# Minibinder variants against a PRC-barrel protein

The target is a PRC-barrel domain-containing protein from Methanomassiliicoccales, and the sequence shown may be just one domain of it. Its site combines a strand available for backbone pairing with a neighbouring hydrophobic surface.

Target sequence: MELSSVDKKRVISKDGRELGVLYGSTIDTGKWTVLHILVNVSKDAAKELHIKKKLFKPIIINVSTDLVAVVGDVIQLRSTMKELDELF

Starting 65-residue minibinder: DAELQAEAASLGAEPVGGNHIRHFTLAQLRALYRVLRRQLRRMRPSPERRRMRAVADFFRALLSN

The binder's strand pairs with target Ser25, Ile27 and Thr29. Its three helices gather around target Trp32, and the third also covers target Leu22, Val34, Ile37 and Val71. All structures and effects here come from computational prediction, not measurement.

Each variant is compared with its parent, the best design so far, and replacements are always in the binder.

## 1. Position 22

The first variant has tyrosine in place of Arg22, a strand residue whose backbone hydrogen-bonds to that of target Ile27. Predicted binding is about the same, and the parent stays. Tyrosine keeps the bond, suggesting that this position works mainly through its backbone.

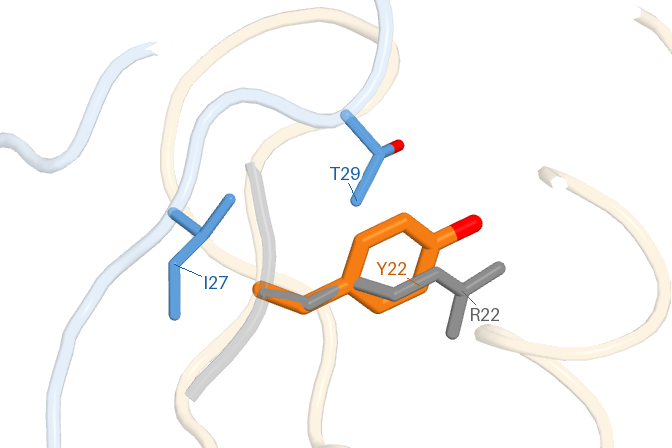
Tyrosine (new side chain, orange) in place of Arg22 (old side chain, gray), with target Ile27 and Thr29 (blue). Each close-up shows one of several predicted models, with close polar atoms joined by dashes; only those that persist from model to model count as bonds in the text.

## 2. Position 23

Next along the strand, asparagine goes in place of His23, which lies against target Thr26 and Leu38. The replacement is predicted to strengthen binding and is carried forward. Asn23 still touches target Leu38 and now hydrogen-bonds to target Thr26. Its small amide probably suits the threonine hydroxyl better than the bulkier ring does.

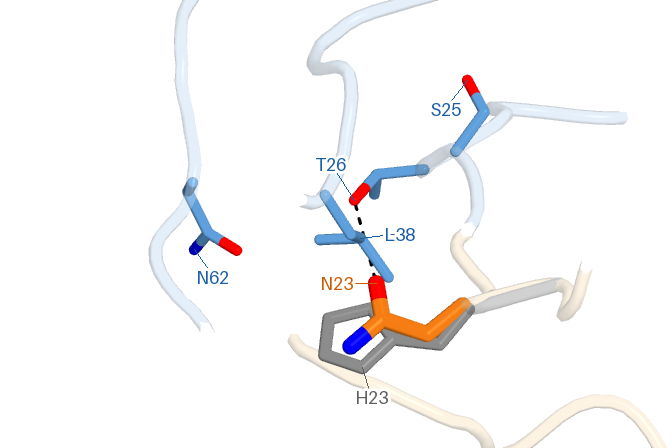
Asparagine in place of His23, with target Ser25, Thr26, Leu38 and Asn62.

## 3. Position 21

This variant puts valine in place of Ile21, the strand residue touching target Asp28 and Leu35. It ranks level with the parent and is not kept. Valine reaches both partners, so isoleucine's extra carbon seems dispensable.

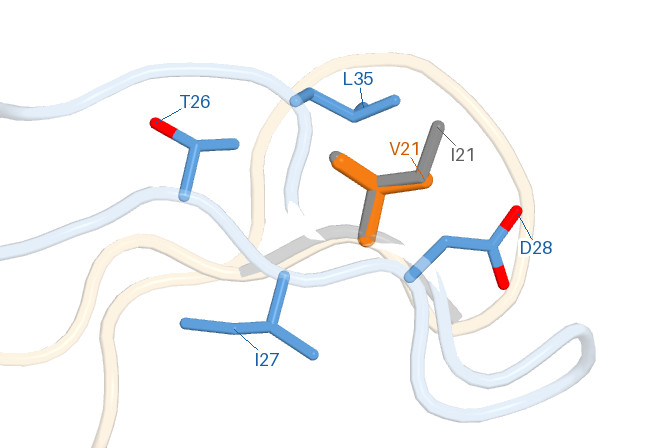
Valine in place of Ile21, beside target Thr26, Ile27, Asp28 and Leu35.

## 4. Positions 23 and 62

Histidine returns in place of Asn23, the hydrogen-bond partner of target Thr26. Valine also goes in place of Leu62, which meets target Leu22 and Val71 from the third helix. Predicted binding is weaker, and neither is kept.

His23 touches target Thr26 without the bond. Val62 retains both partners and adds target Ile75, while binder Phe58 leaves target Thr65. Given variant 2, the missing hydrogen bond is the likelier cause.

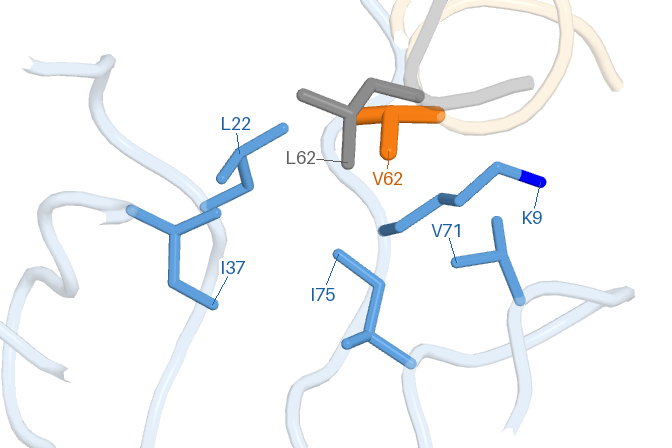
Valine in place of Leu62, among target Lys9, Leu22, Ile37, Val71 and Ile75.

## 5. Positions 21 and 23

The strand takes valine in place of Ile21, which contacts target Asp28 and Leu35, and arginine in place of Asn23, which bonds to target Thr26. This is a poorer predicted binder, so the parent stands. Val21 holds the same contacts, while Arg23 rests against target Thr26 and Leu38 with no hydrogen bond. Since Val21 alone is neutral, suspicion falls on position 23.

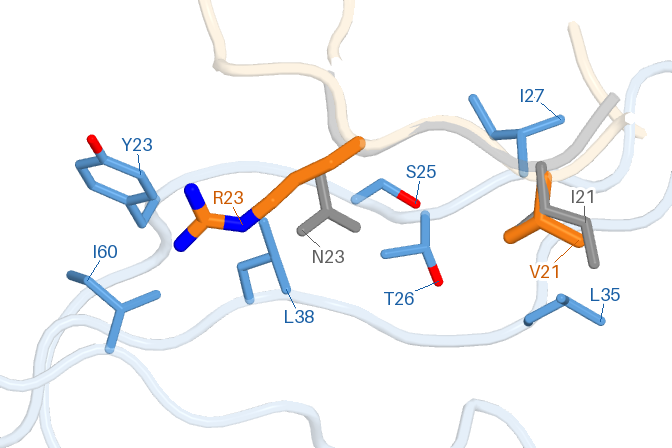
Valine and arginine in place of Ile21 and Asn23, with target Tyr23, Ser25, Thr26, Ile27, Leu35 and Leu38.

## 6. Positions 36 and 61

The second helix receives valine in place of Leu36, next to target Trp32, and the third phenylalanine in place of Ala61, next to target Val71. Predicted binding is essentially unchanged, and both are set aside. Each new side chain keeps its predecessor's partner. The added ring finds nothing further to touch, although opposing effects of the two replacements could be cancelling.

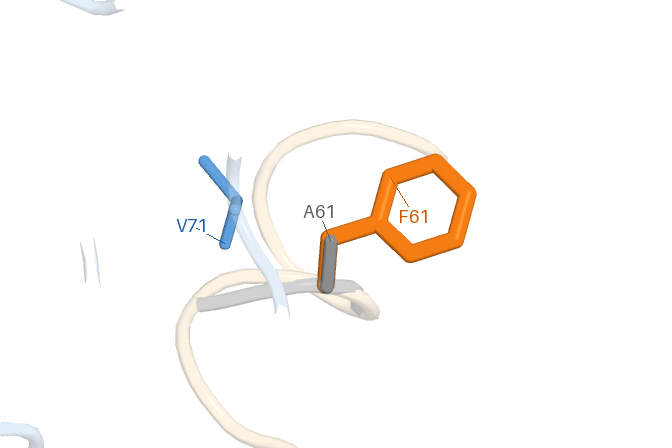
Phenylalanine in place of Ala61, beside target Val71.

## 7. Position 62

Valine in place of Leu62, the neighbour of target Leu22 and Val71, now appears alone. The variant ranks about the same, and leucine stays. Both contacts survive, and binder Phe58 again leaves target Thr65. A smaller hydrophobic residue appears adequate, which supports blaming His23 in variant 4.

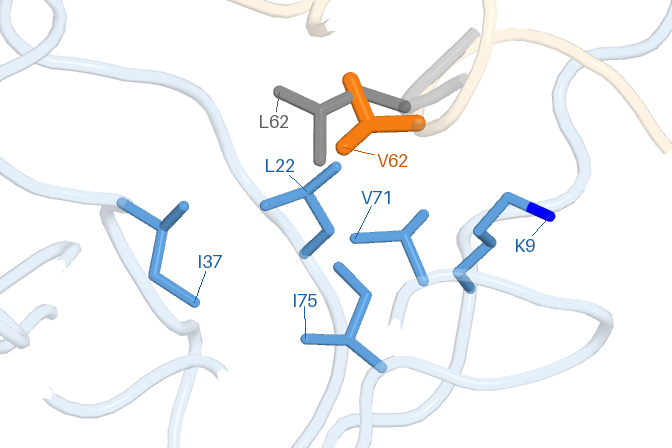
Valine in place of Leu62, with target Lys9, Leu22, Ile37, Val71 and Ile75.

## 8. Positions 21 and 22

Valines go in place of Ile21, which touches target Asp28 and Leu35, and Arg22, which pairs with target Ile27. The combination is predicted to weaken binding and is dropped. Those contacts persist, though binder Gln5 loses a hydrogen bond to target Thr29. Val21 alone is tolerated, pointing to Val22 or the pairing of the two, but the contacts offer no clear explanation.

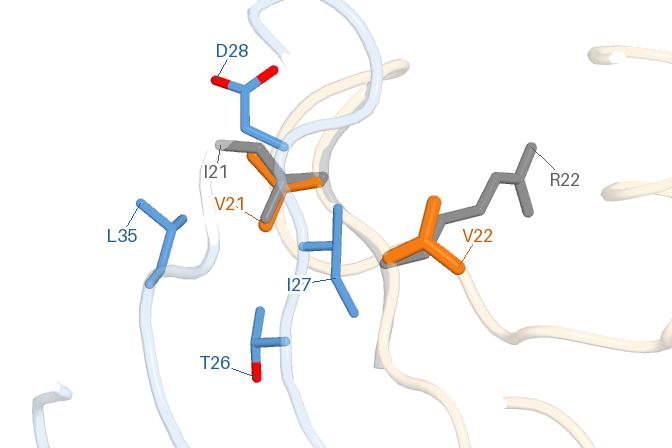
Valines in place of Ile21 and Arg22, opposite target Thr26, Ile27, Asp28 and Leu35.

## 9. Positions 62 and 64

Glutamate goes in place of Leu62, which contacts target Leu22 and Val71, and aspartate in place of Ser64, a tail residue whose backbone bonds to target Lys9. The variant ranks worse and is not kept.

Glu62 lies against target Lys9 instead, and Asp64 has no lasting contact. Nearby, binder Phe59 loses target Ile27, and binder Phe58 takes over target Val71 from binder Ala61. A carboxylate probably suits this hydrophobic patch poorly, though either replacement could be responsible.

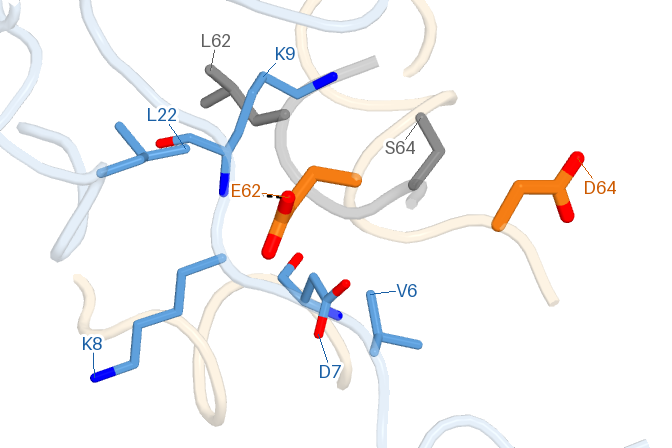
Glutamate and aspartate in place of Leu62 and Ser64, with the old binder overlaid on the new pose near target Val6, Asp7, Lys8, Lys9 and Leu22.

## 10. Positions 23 and 48

Histidine in place of Asn23, which bonds to target Thr26, comes with leucine in place of Glu48, a third-helix residue that only grazes target Trp32. This is expected to be a weaker binder, and the parent remains. Leu48 settles against the tryptophan, but His23 touches only target Leu38. Any benefit from the new hydrophobic contact apparently fails to offset the lost bond.

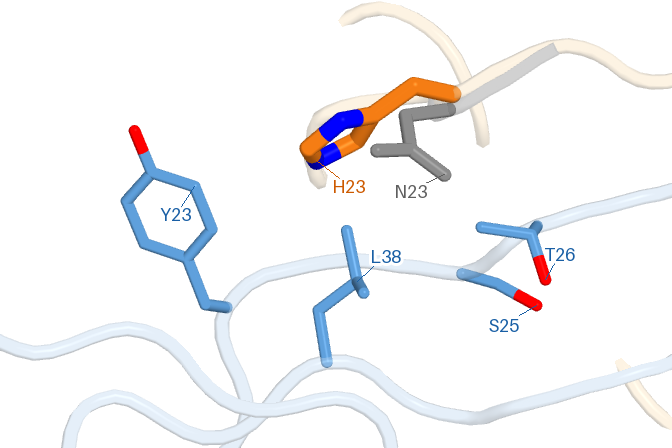
Histidine in place of Asn23, near target Tyr23, Ser25, Thr26 and Leu38.

## 11. Position 37

Glutamate in place of Arg37 reverses a charge on the second helix, at a residue with no persistent target contact. Predicted binding holds steady, and arginine is retained. Glu37 has no stable partner either, which probably explains why its charge matters little.

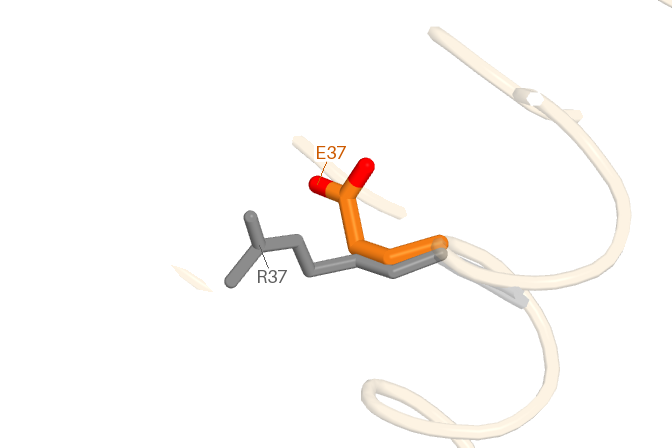
Glutamate in place of Arg37, with no target residue near enough to draw.

## 12. Position 59

The third helix takes isoleucine in place of Phe59, which sits against target Ile27. The result is a better predicted binder and becomes the parent. Ile59 keeps that contact, and binder Val55 now reaches target Ile27 too. Removing the ring may let the helix fit more closely against the target's strand.

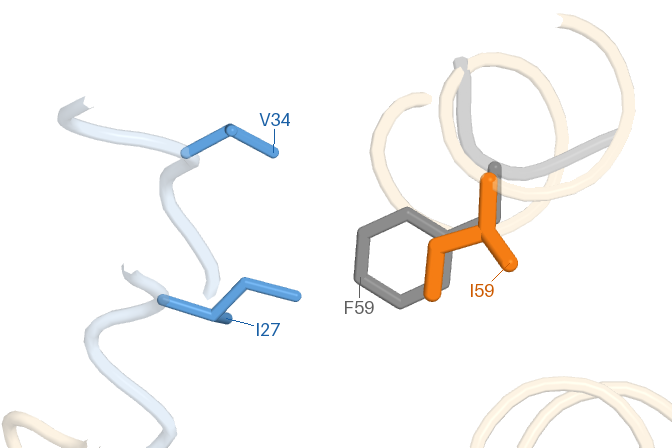
Isoleucine in place of Phe59, with target Ile27 and Val34.

## 13. Position 21

Valine in place of Ile21, alongside target Asp28 and Leu35, is repeated in the parent carrying Ile59. There is no appreciable change in predicted binding, so Ile21 stays. Both contacts again survive, suggesting that either branched side chain serves.

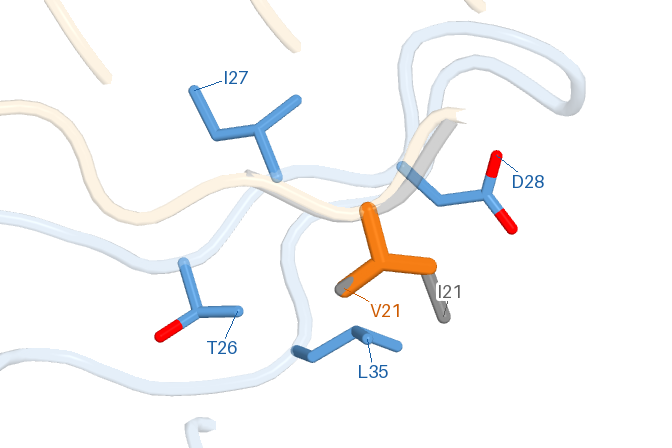
Valine in place of Ile21, near target Thr26, Ile27, Asp28 and Leu35.

## 14. Position 26

At the start of the second helix, glutamine goes in place of Leu26, which touches target Lys8, Leu22 and Tyr23 and shares a backbone bond with that tyrosine. The variant ranks alongside the parent and is not adopted.

Gln26 keeps the backbone bond, touches target Leu22 and hydrogen-bonds to its main chain. The backbone of binder Ala61 also gains a bond to target Lys9. These polar gains may balance the lost packing against target Lys8 and Tyr23.

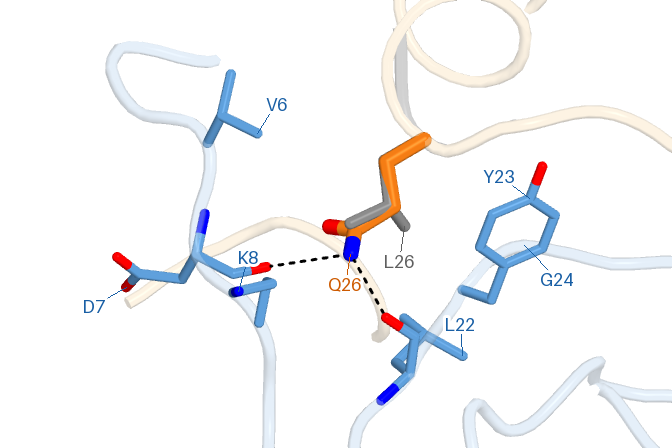
Glutamine in place of Leu26, among target Val6, Asp7, Lys8, Leu22, Tyr23 and Gly24.

## 15. Positions 22 and 33

Leucine goes in place of Arg22, the backbone partner of target Ile27, and isoleucine in place of Tyr33, which meets target Met1 from the second helix. Predicted binding is comparable, and the parent stays.

Strand pairing persists, while Ile33 has no regular partner. Binder Asn65 gains a hydrogen bond to target Asp7, and binder Gln5 loses one to target Thr29. The lost contacts seem either minor or compensated.

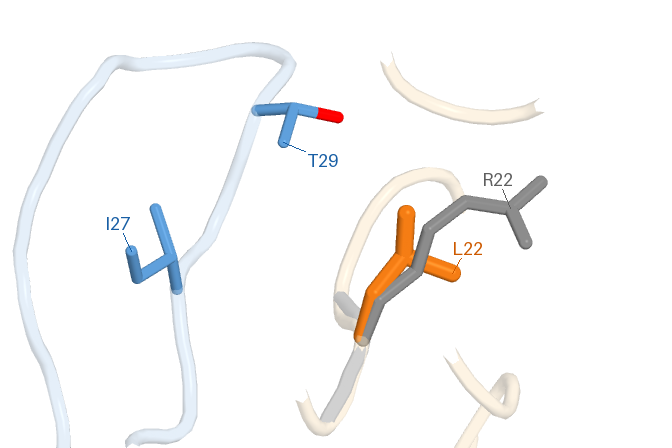
Leucine in place of Arg22, with target Ile27 and Thr29.

## 16. Positions 8 and 26

The first helix receives valine in place of Ala8, which just brushes target Thr29. Arginine also goes in place of Leu26, against target Lys8, Leu22 and Tyr23. Together they are predicted to strengthen binding, and both are carried forward.

Val8 contacts target Thr29 and Trp32, while Arg26 preserves leucine's contacts, presumably through its long aliphatic stem. Binder Leu62 adds target Ile37 and Ile75, and binder Ala61 bonds to target Lys9. Binder Leu4 leaves the tryptophan, and binder Gln5 loses a bond to target Thr29. Fuller packing is a plausible reason for the gain, but neither replacement is tested alone.

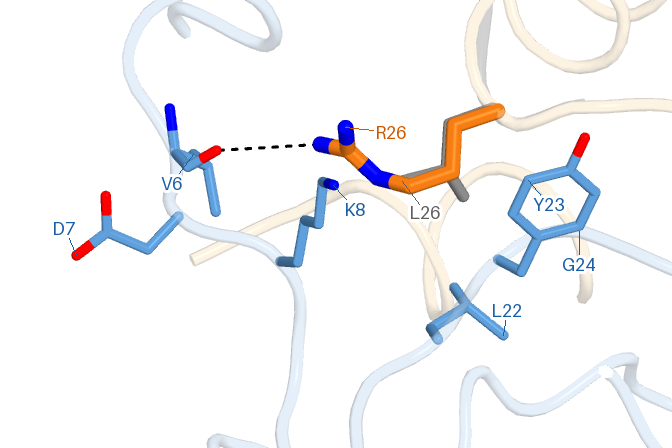
Arginine in place of Leu26, with target Val6, Asp7, Lys8, Leu22, Tyr23 and Gly24.

## 17. Position 24

Histidine goes in place of Phe24, a strand residue that pairs with the backbone of target Ser25 and contacts target Ile27 and Thr29. Predicted binding is far weaker, and phenylalanine stays.

The binder shifts, leaving His24 touching only target Tyr23. Binder His20 loses its hold on target Thr29, whose backbone pairs with binder Asn19 instead. The larger, nonpolar phenyl ring probably keeps the strands in register in a way histidine cannot.

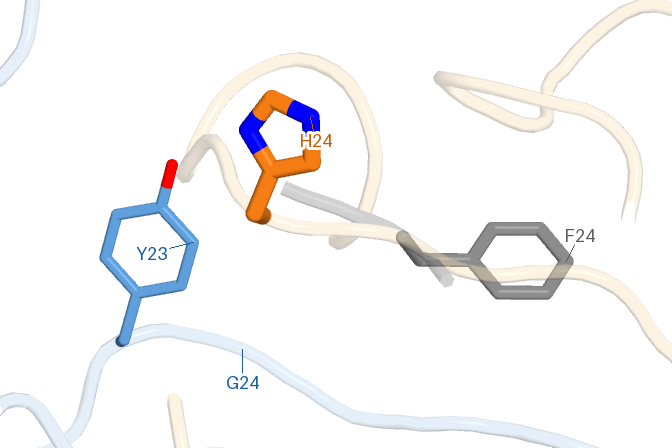
Histidine in place of Phe24, with the old binder overlaid on the new pose beside target Tyr23 and Gly24.

## The resulting design

The best design overall is variant 16, carrying Val8, Asn23, Arg26 and Ile59. It ranks far better than the start, and its interface is predicted with confidence.

Final sequence: DAELQAEVASLGAEPVGGNHIRNFTRAQLRALYRVLRRQLRRMRPSPERRRMRAVADFIRALLSN

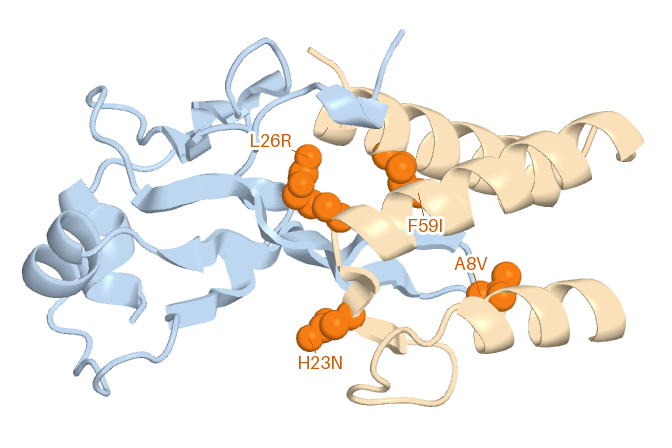
The whole final complex, with the target pale blue, the binder pale orange and side chains that differ from the start as orange spheres.

## What this target wants from a binder

The predictions favor backbone pairing along target Tyr23 to Thr29, supported by two side chains on the binder's strand: phenylalanine at 24, covering target Ile27 and Thr29, and asparagine at 23, hydrogen-bonding to target Thr26. Binder position 21 accepts isoleucine or valine, and 22 accommodates arginine, tyrosine or, in the combination tried, leucine.

On the binder's helices, they favor hydrophobic cover: isoleucine over phenylalanine at 59, against target Ile27, and leucine or valine at 62, against target Leu22 and Val71. Binder Leu32, Leu36, Met52 and Val55 surround target Trp32, and binder Phe58 covers target Val34 and Ile37, though of these only Leu36 is varied. Binder Val8 and Arg26 are favored as a pair.

The predictions argue most strongly against histidine at binder position 24. They also disfavor histidine or arginine at 23, adjacent valines at 21 and 22, and the acidic pair at 62 and 64.